Scientist: The target is a transglutaminase-like domain-containing protein from Scytonema, possibly just one domain of it. The site takes in a loop near its N-terminus and nearby helices, and the binder is a nanobody, numbered sequentially along its chain.

Target: MKKKNLPANSPCEVLQTILAPYAAMKHLDCQDLARVIITVLAEIDIPYEVFVGRVSYQKWQSPKHIWIDIHGEMRIDFRLKHCTRLQADMISSKTMPYGVFNPYDFPEYVYRGDAIYMTVPPKPILEEILDPMRREPVDCSFY

Starting nanobody: EVQLVESGGGLVQAGGSLRLSCVASGIDVRLNLVAWYRQPPGNERDWVATIFYRAIFYADSVKGRFTVSRDNAKNTLYLQMNSLEPEDTATYYCWDYKNKIWGQGTLVTVSS

Computed backbone of the complex, before any changes:
């Protein structure tokens, strides 16, 4: 008997598979990655909200950070770890939110921010954003 | 109150076509991850296809032969099955990931 076929992919897993190639592009800072992500979400017709704010874990607080929410059940954040690399002793990578996840699965990480309007870039601008020769290496610190 | 109802199954000769329907109530098929599965006689359920917003994914065994579509006004998913083979014989189910709900299934029998 073959092993049981369980439903394989959650919405978070499906969306993370779609977005992972862009998240792997090291030259994209948090804002440019968000612009690429919302382009993909718009193309597949997923409503979203873009947020700017800060993430808190115990006594640690991130610098200004950007993330994307979908219907309160999915959060997109591939860059939180980049904000903590100088403070590794307070953060367990096993418990840190990464990728596309349900915020309820990470209750110790408090995201506080405001929704912002972010324009989906026109195709020529998107091509410039994706070109690794036009950008410096990514750093999620911004002011 | 969440319910999925499959229909359109039947007996068809190899090489033929059939269109299955999955009518949903209590959920919006546009906004949820919904999948088609099939259970061949005496076997486990196998994944067939998934629709997630406008992204659609197929199992390798059905690519090019099966097509998923959606009618938002009727809150209905379709599975168009072409070039049917006897190995496609199964009870076909739709599945809603959010609520973990299966439909009751619709039987497809493909004869030689």

Colleague: Every structure and outcome we discuss is computed, with no experimental confirmation. Each candidate is compared with the parent sequence, the best design up to that point. Swaps are always in the nanobody.

Scientist: Take Y53->L + W95->M + Y97->L. Y53 in CDR2 rests on target I46 and P47. In CDR3, W95 has no steady contact, while Y97 hydrogen-bonds to the target's A8 backbone and touches N9 and S10. Is this candidate predicted to bind less or more avidly?

Colleague: Less avidly. It has no reliable pose, so contacts cannot explain the decline.

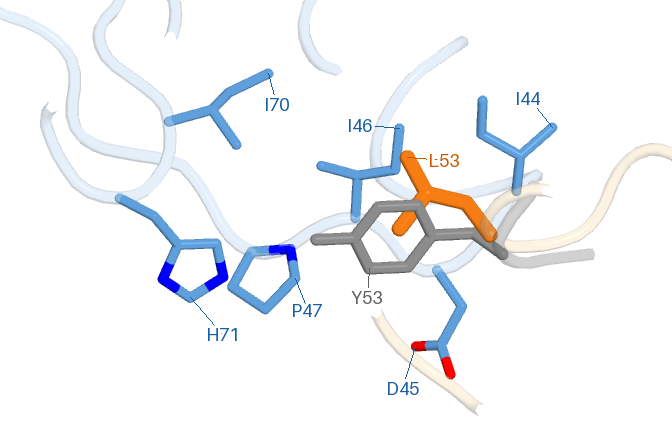
Y53->L overlaid on the parent pose near target I46, P47 and H71, with the old side chain gray, the new one orange and target residues blue. Each close-up shows one of several predicted models, with close polar atoms joined by dashes; the text follows the consensus of the predictions, so the two can differ.

Scientist: Give me a call on R54->Y + Y97->W. R54 in CDR2 touches target I44 and D45 and shares a backbone hydrogen bond with I44; Y97 meets target A8 to S10. Keep, cut or indifferent?

Colleague: Cut; predicted binding worsens. The nanobody's placement is uncertain, and either new ring could be responsible.

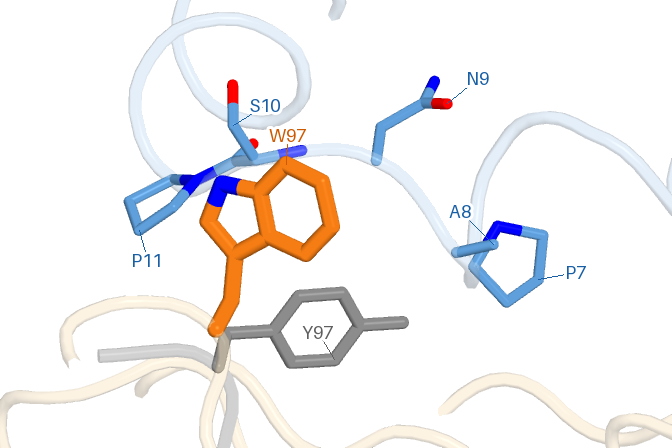
Y97->W beside target A8, N9 and S10.

Scientist: L33 in CDR1 lies against target P11 and V14, and Y53 against I46 and P47. Does L33->Q + Y53->R enhance modelled affinity?

Colleague: No, it diminishes it, and no clear pose emerges. Both swaps bring polar groups toward nonpolar surfaces, which may be the cost.

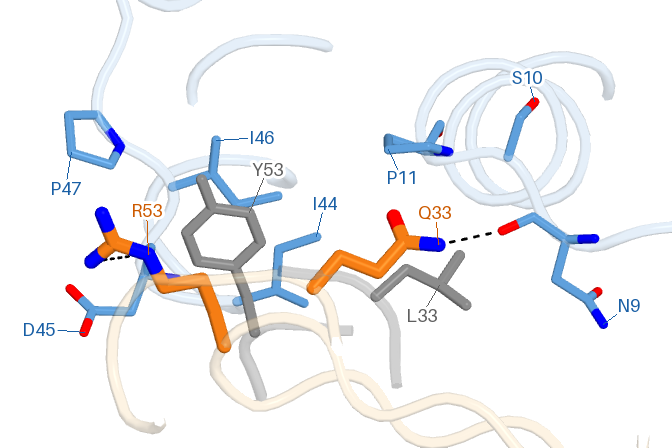
L33->Q and Y53->R with target P11, I46 and P47.

Scientist: Where does R54->K + Y97->S land? It changes the arginine at target I44 and D45 and the tyrosine bonded to target A8.

Colleague: Above the parent sequence in the prediction, so both swaps carry forward. The pose shifts. K54 keeps the arginine's contacts, while S97 only grazes target N9 and P11. The smaller side chain may let the nanobody settle differently, but neither swap is tested alone.

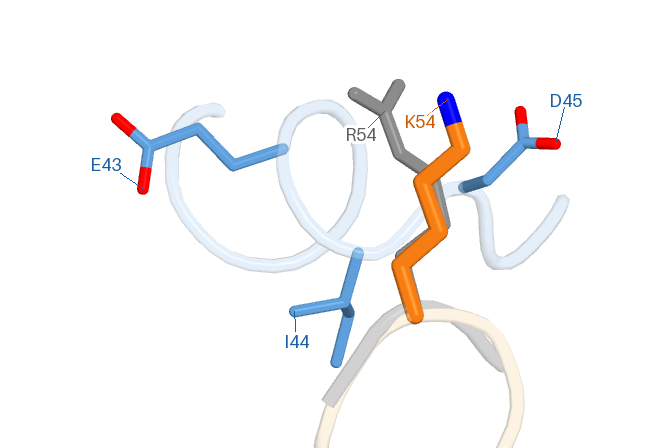
R54->K beside target E43, I44 and D45.

Scientist: F52 in CDR2 now touches target P11 and I46, and K54 sits at I44 and D45. Is F52->M + K54->R expected to outperform the parent sequence?

Colleague: No, it underperforms badly, with no dependable pose. Arginine at 54 makes the same contacts as lysine in the starting design, so I suspect position 52, where flexible methionine may be a poor substitute for a flat ring.

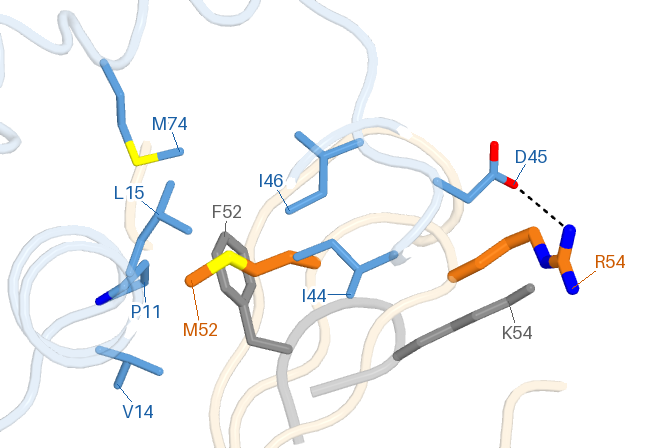
F52->M and K54->R with target P11, I44, D45 and I46.

Scientist: F52->W + F57->L changes that same ring on target P11 and I46, plus another CDR2 ring on target V14 and I18. Is predicted binding weaker or stronger?

Colleague: Far stronger, and both swaps join the parent sequence. W52 reaches target P11, V14, L15, I46 and M74, while L57 meets V14 and T17. Elsewhere, nanobody T50 and S97 gain hydrogen bonds to the target backbone at A8 and N9 respectively, and L33 trades target V14 for N9. The larger indole ring probably fills the hydrophobic patch more completely, though leucine may share the credit.

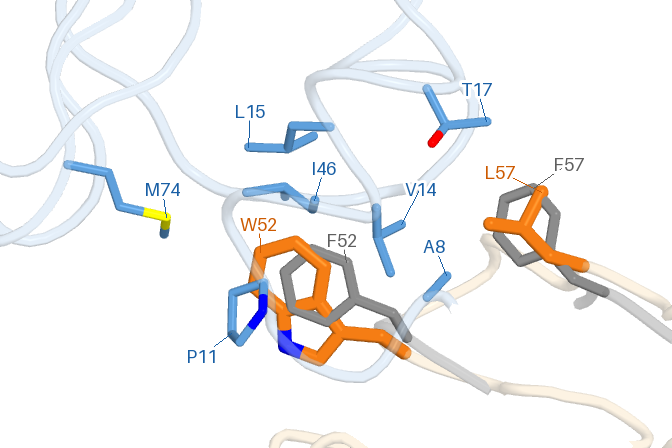
F52->W and F57->L with target P11, V14, L15, T17, I46 and M74.

Scientist: Keep or cut L31->I + K54->R + L57->E? L31 in CDR1 has no steady partner, K54 meets target I44 and D45, and L57 covers V14 and T17.

Colleague: Cut; computed binding worsens sharply. I31 still lacks a partner and R54 keeps the lysine's contacts, but E57 merely brushes target I18. The hydrogen bonds from nanobody T50 to target A8 and from nanobody D60 to target N5 disappear, and L33 slips from target N9 back to V14. A charge replacing leucine beside the target's valine seems the likeliest cause.

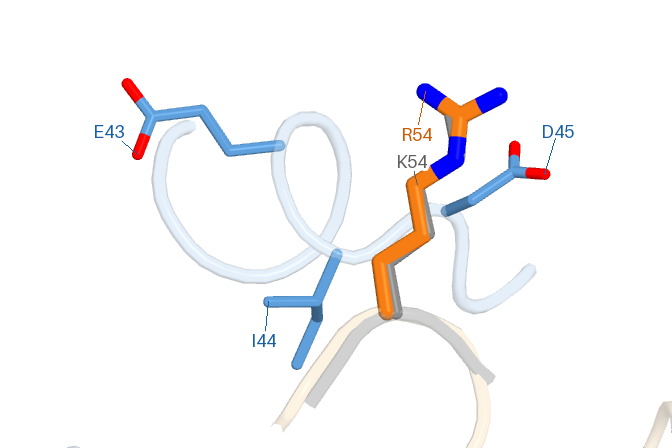
K54->R near target E43, I44 and D45.

Scientist: T50 in CDR2 bonds to the target's A8 backbone. Y53 now touches target I46, P47 and H71, hydrogen-bonding to the histidine. Does T50->F + Y53->R enhance predicted affinity?

Colleague: No, it is greatly diminished, and the pose is unresolved. Phenylalanine lacks threonine's hydroxyl and needs more room, while arginine replaces a well-placed ring. Either could hurt.

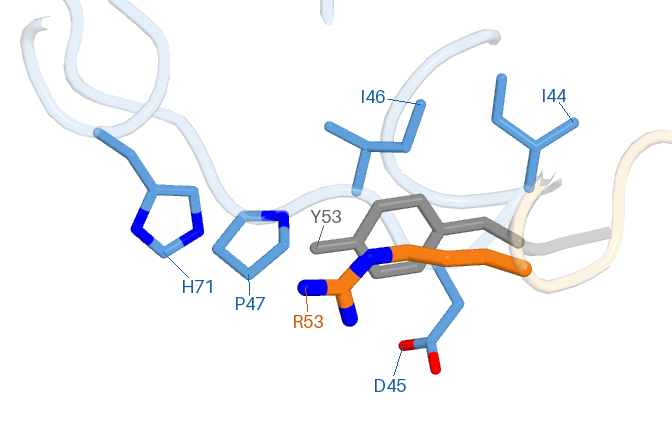
Y53->R with target I46, P47 and H71.

Scientist: Where does L33->K + Y53->F land? L33 lies along target N9, S10 and P11, and Y53 has that bond to H71.

Colleague: Far below the parent sequence, with no trustworthy pose predicted. Burying lysine's charge may be costly, and phenylalanine keeps the ring but gives up the hydrogen-bonding hydroxyl.

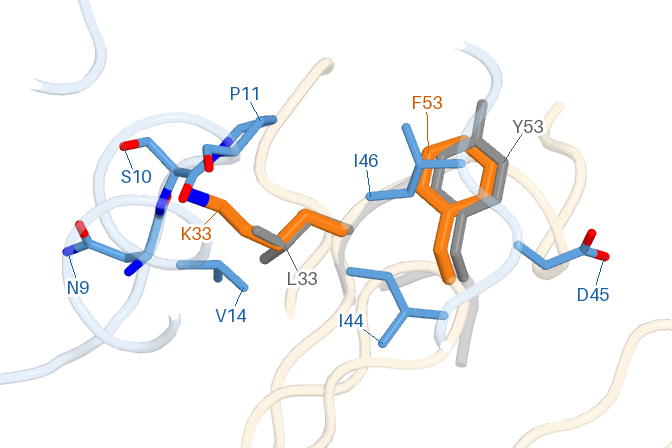
L33->K and Y53->F overlaid on the parent pose near target N9, S10, P11 and I46.

Scientist: L33->S + L57->H + A59->N changes the leucines on target N9 to P11 and on V14 and T17, plus a CDR2 alanine touching target N5. Does it outperform in the prediction?

Colleague: No, it underperforms by a wide margin. Its placement is unclear, but making all these nonpolar side chains more polar plausibly weakens the packing.

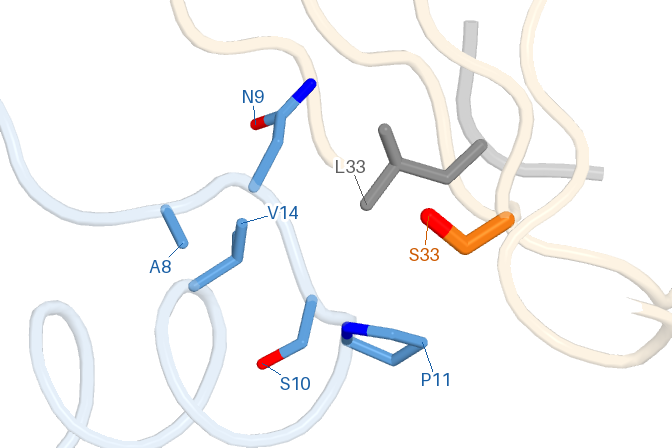
L33->S beside target N9, S10 and P11.

Scientist: Y53 meets target I46, P47 and H71, and its CDR2 neighbor A55 touches target I44. Is Y53->T + A55->P expected to bind less or more avidly?

Colleague: Much less avidly, without a settled pose. Threonine may be too short to replace tyrosine, and proline could distort the backbone that bonds to target I44.

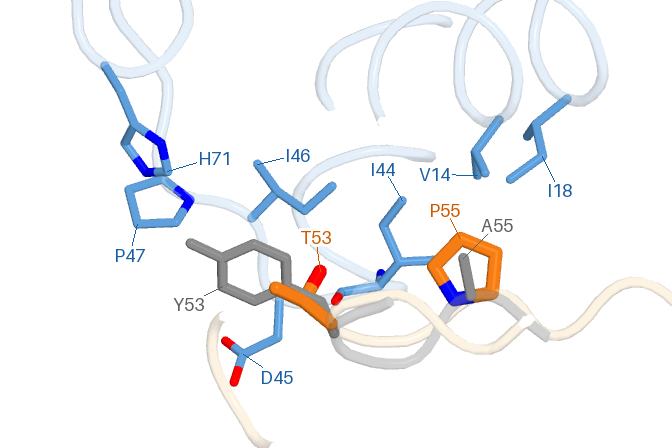
Y53->T and A55->P overlaid on the parent pose near target I44, I46, P47 and H71.

Scientist: Your call on N32->Y + K54->R + L57->S? N32 in CDR1 has no steady contact, K54 sits at target I44 and D45, and L57 at V14 and T17.

Colleague: Cut; modelled binding falls steeply. There is no reliable pose to inspect, though serine would offer target V14 much less nonpolar surface.

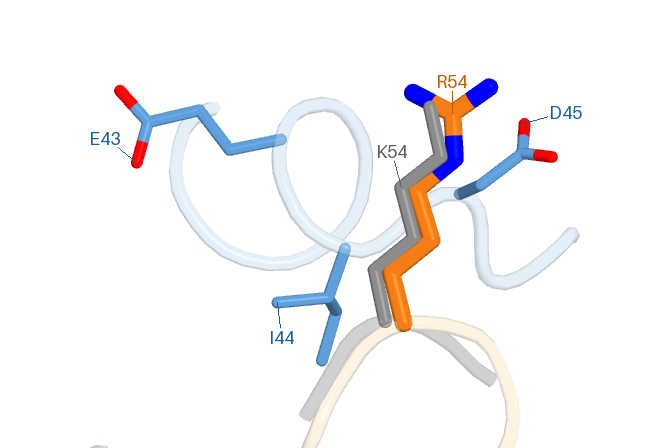
K54->R alongside target E43, I44 and D45.

Scientist: Does L33->K + T50->E + L57->W enhance computed affinity? The old residues meet target N9 to P11, the A8 backbone, and V14 with T17, respectively.

Colleague: No, it drops heavily, and the nanobody finds no definite position. New charges against an uncharged stretch of target may be unfavorable, and tryptophan could crowd the helix.

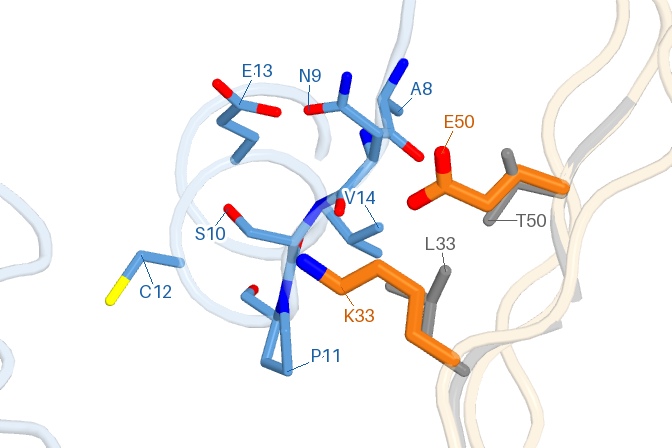
L33->K and T50->E overlaid on the parent pose near target A8, N9, S10 and P11.

Scientist: T50 and S97 bond to the target backbone at A8 and N9, and L57 rests on V14 and T17. Where does T50->L + L57->F + S97->R land?

Colleague: Far below the parent sequence in predicted binding. The pose is uncertain, but losing both small hydroxyl side chains may loosen the hold on the target's loop.

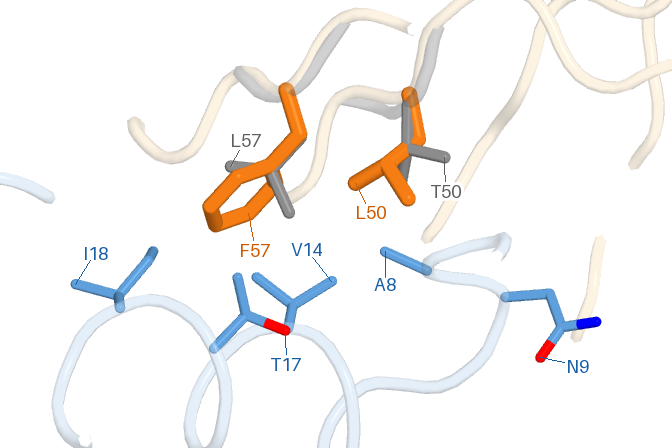
T50->L and L57->F overlaid on the parent pose near target A8, V14 and T17.

Scientist: Is L31->I + K54->G + S97->Y predicted to outperform the parent sequence? L31 has no steady partner, K54 meets target I44 and D45, and S97 bonds to target N9.

Colleague: Yes, it outperforms, and all three swaps carry forward. G54 keeps the backbone bond to target I44 without a side chain, Y97 lies on target S10 and P11, and I31 has no steady contact. Nanobody T50 gains packing against target A8, while D60 loses its bond to target N5. Glycine may ease the CDR2 turn, or tyrosine may add useful surface. Tyrosine departs in one improvement and returns in another, so its value may depend on its surroundings.

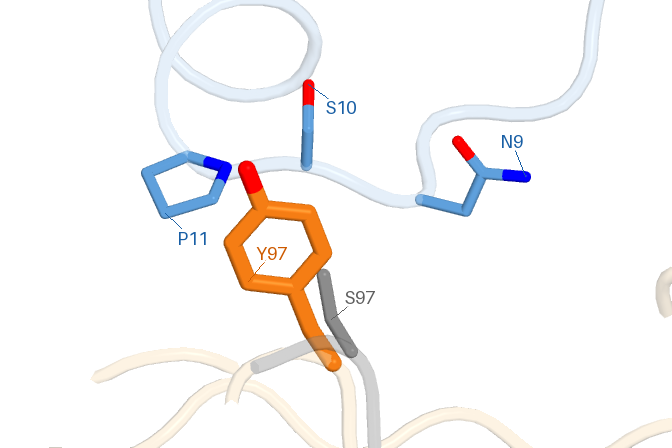
S97->Y beside target N9, S10 and P11.

Scientist: W52 covers the hydrophobic patch around target V14 and I46, Y53 bonds to target H71, and G54 to I44. Does W52->I + Y53->R + G54->R bind less or more avidly in the prediction?

Colleague: Far less avidly, with no convincing pose. Removing both aromatic rings probably strips away much of the central packing.

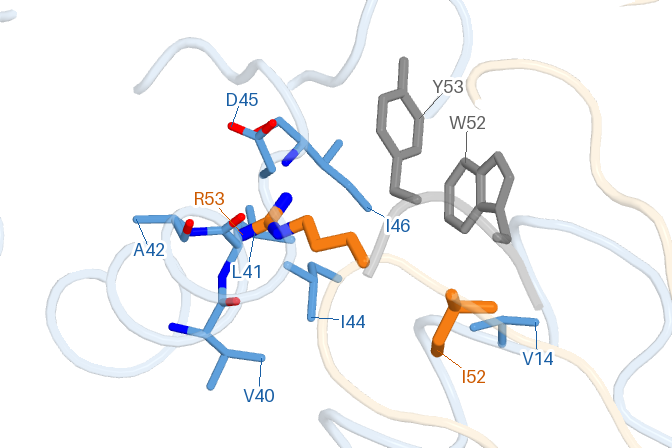
W52->I and Y53->R overlaid on the parent pose near target V14, I44 and I46.

Scientist: Keep, cut or indifferent on L33->I + L57->K + Y97->F? L33 touches target N9 to P11, L57 touches V14 and T17, and Y97 touches S10 and P11.

Colleague: Cut; expected binding is far worse, and the pose is undetermined. Lysine beside target V14 is the most drastic chemical change, though the subtler swaps cannot be cleared.

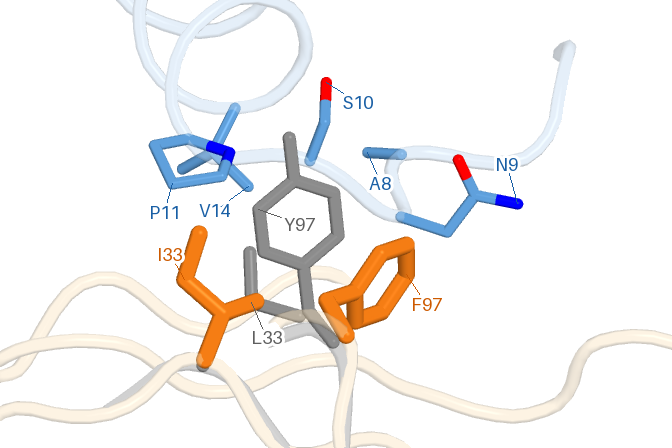
L33->I and Y97->F with target N9, S10 and P11.

Scientist: Which design is best overall?

Colleague: The one carrying L31->I + F52->W + R54->G + F57->L, with position 97 back at tyrosine. Its predicted binding is far better than the start's, and its interface is modelled with confidence.

Final nanobody: EVQLVESGGGLVQAGGSLRLSCVASGIDVRINLVAWYRQPPGNERDWVATIWYGAILYADSVKGRFTVSRDNAKNTLYLQMNSLEPEDTATYYCWDYKNKIWGQGTLVTVSS

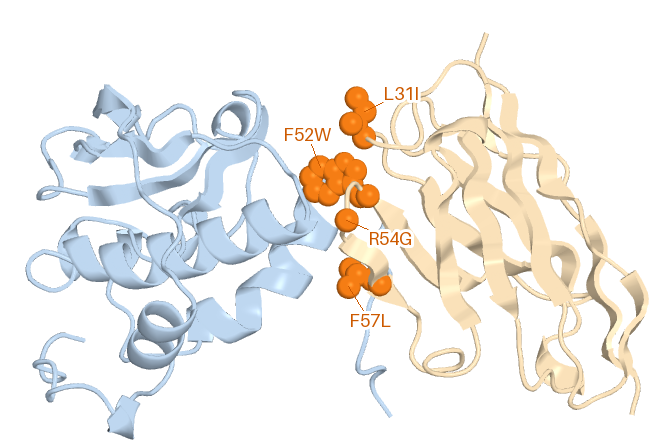
The whole final complex, with the target pale blue, the nanobody pale orange and side chains that differ from the start as orange spheres.

Scientist: So what does this target want from a binder?

Colleague: The predictions favor an interface led by CDR2. That means a large aromatic, W52, on target P11, V14, L15, I46 and M74; Y53 lying on target I46 and P47 and bonding to H71; and a medium-sized nonpolar L57 on target V14 and T17. Position 54 bonds to target I44 through its backbone, so glycine suffices.

Along the target's N-terminal stretch, they favor leucine at nanobody position 33 and a small hydrogen-bond donor, T50. Nanobody Y37, W47, D60, W95 and Y97 add support, with serine also workable at 97.

They argue against charged or polar residues at 33 and 57, larger residues at 50, losing the ring at 52, and replacing Y53. Because every candidate combines swaps, these preferences for individual positions remain inferences.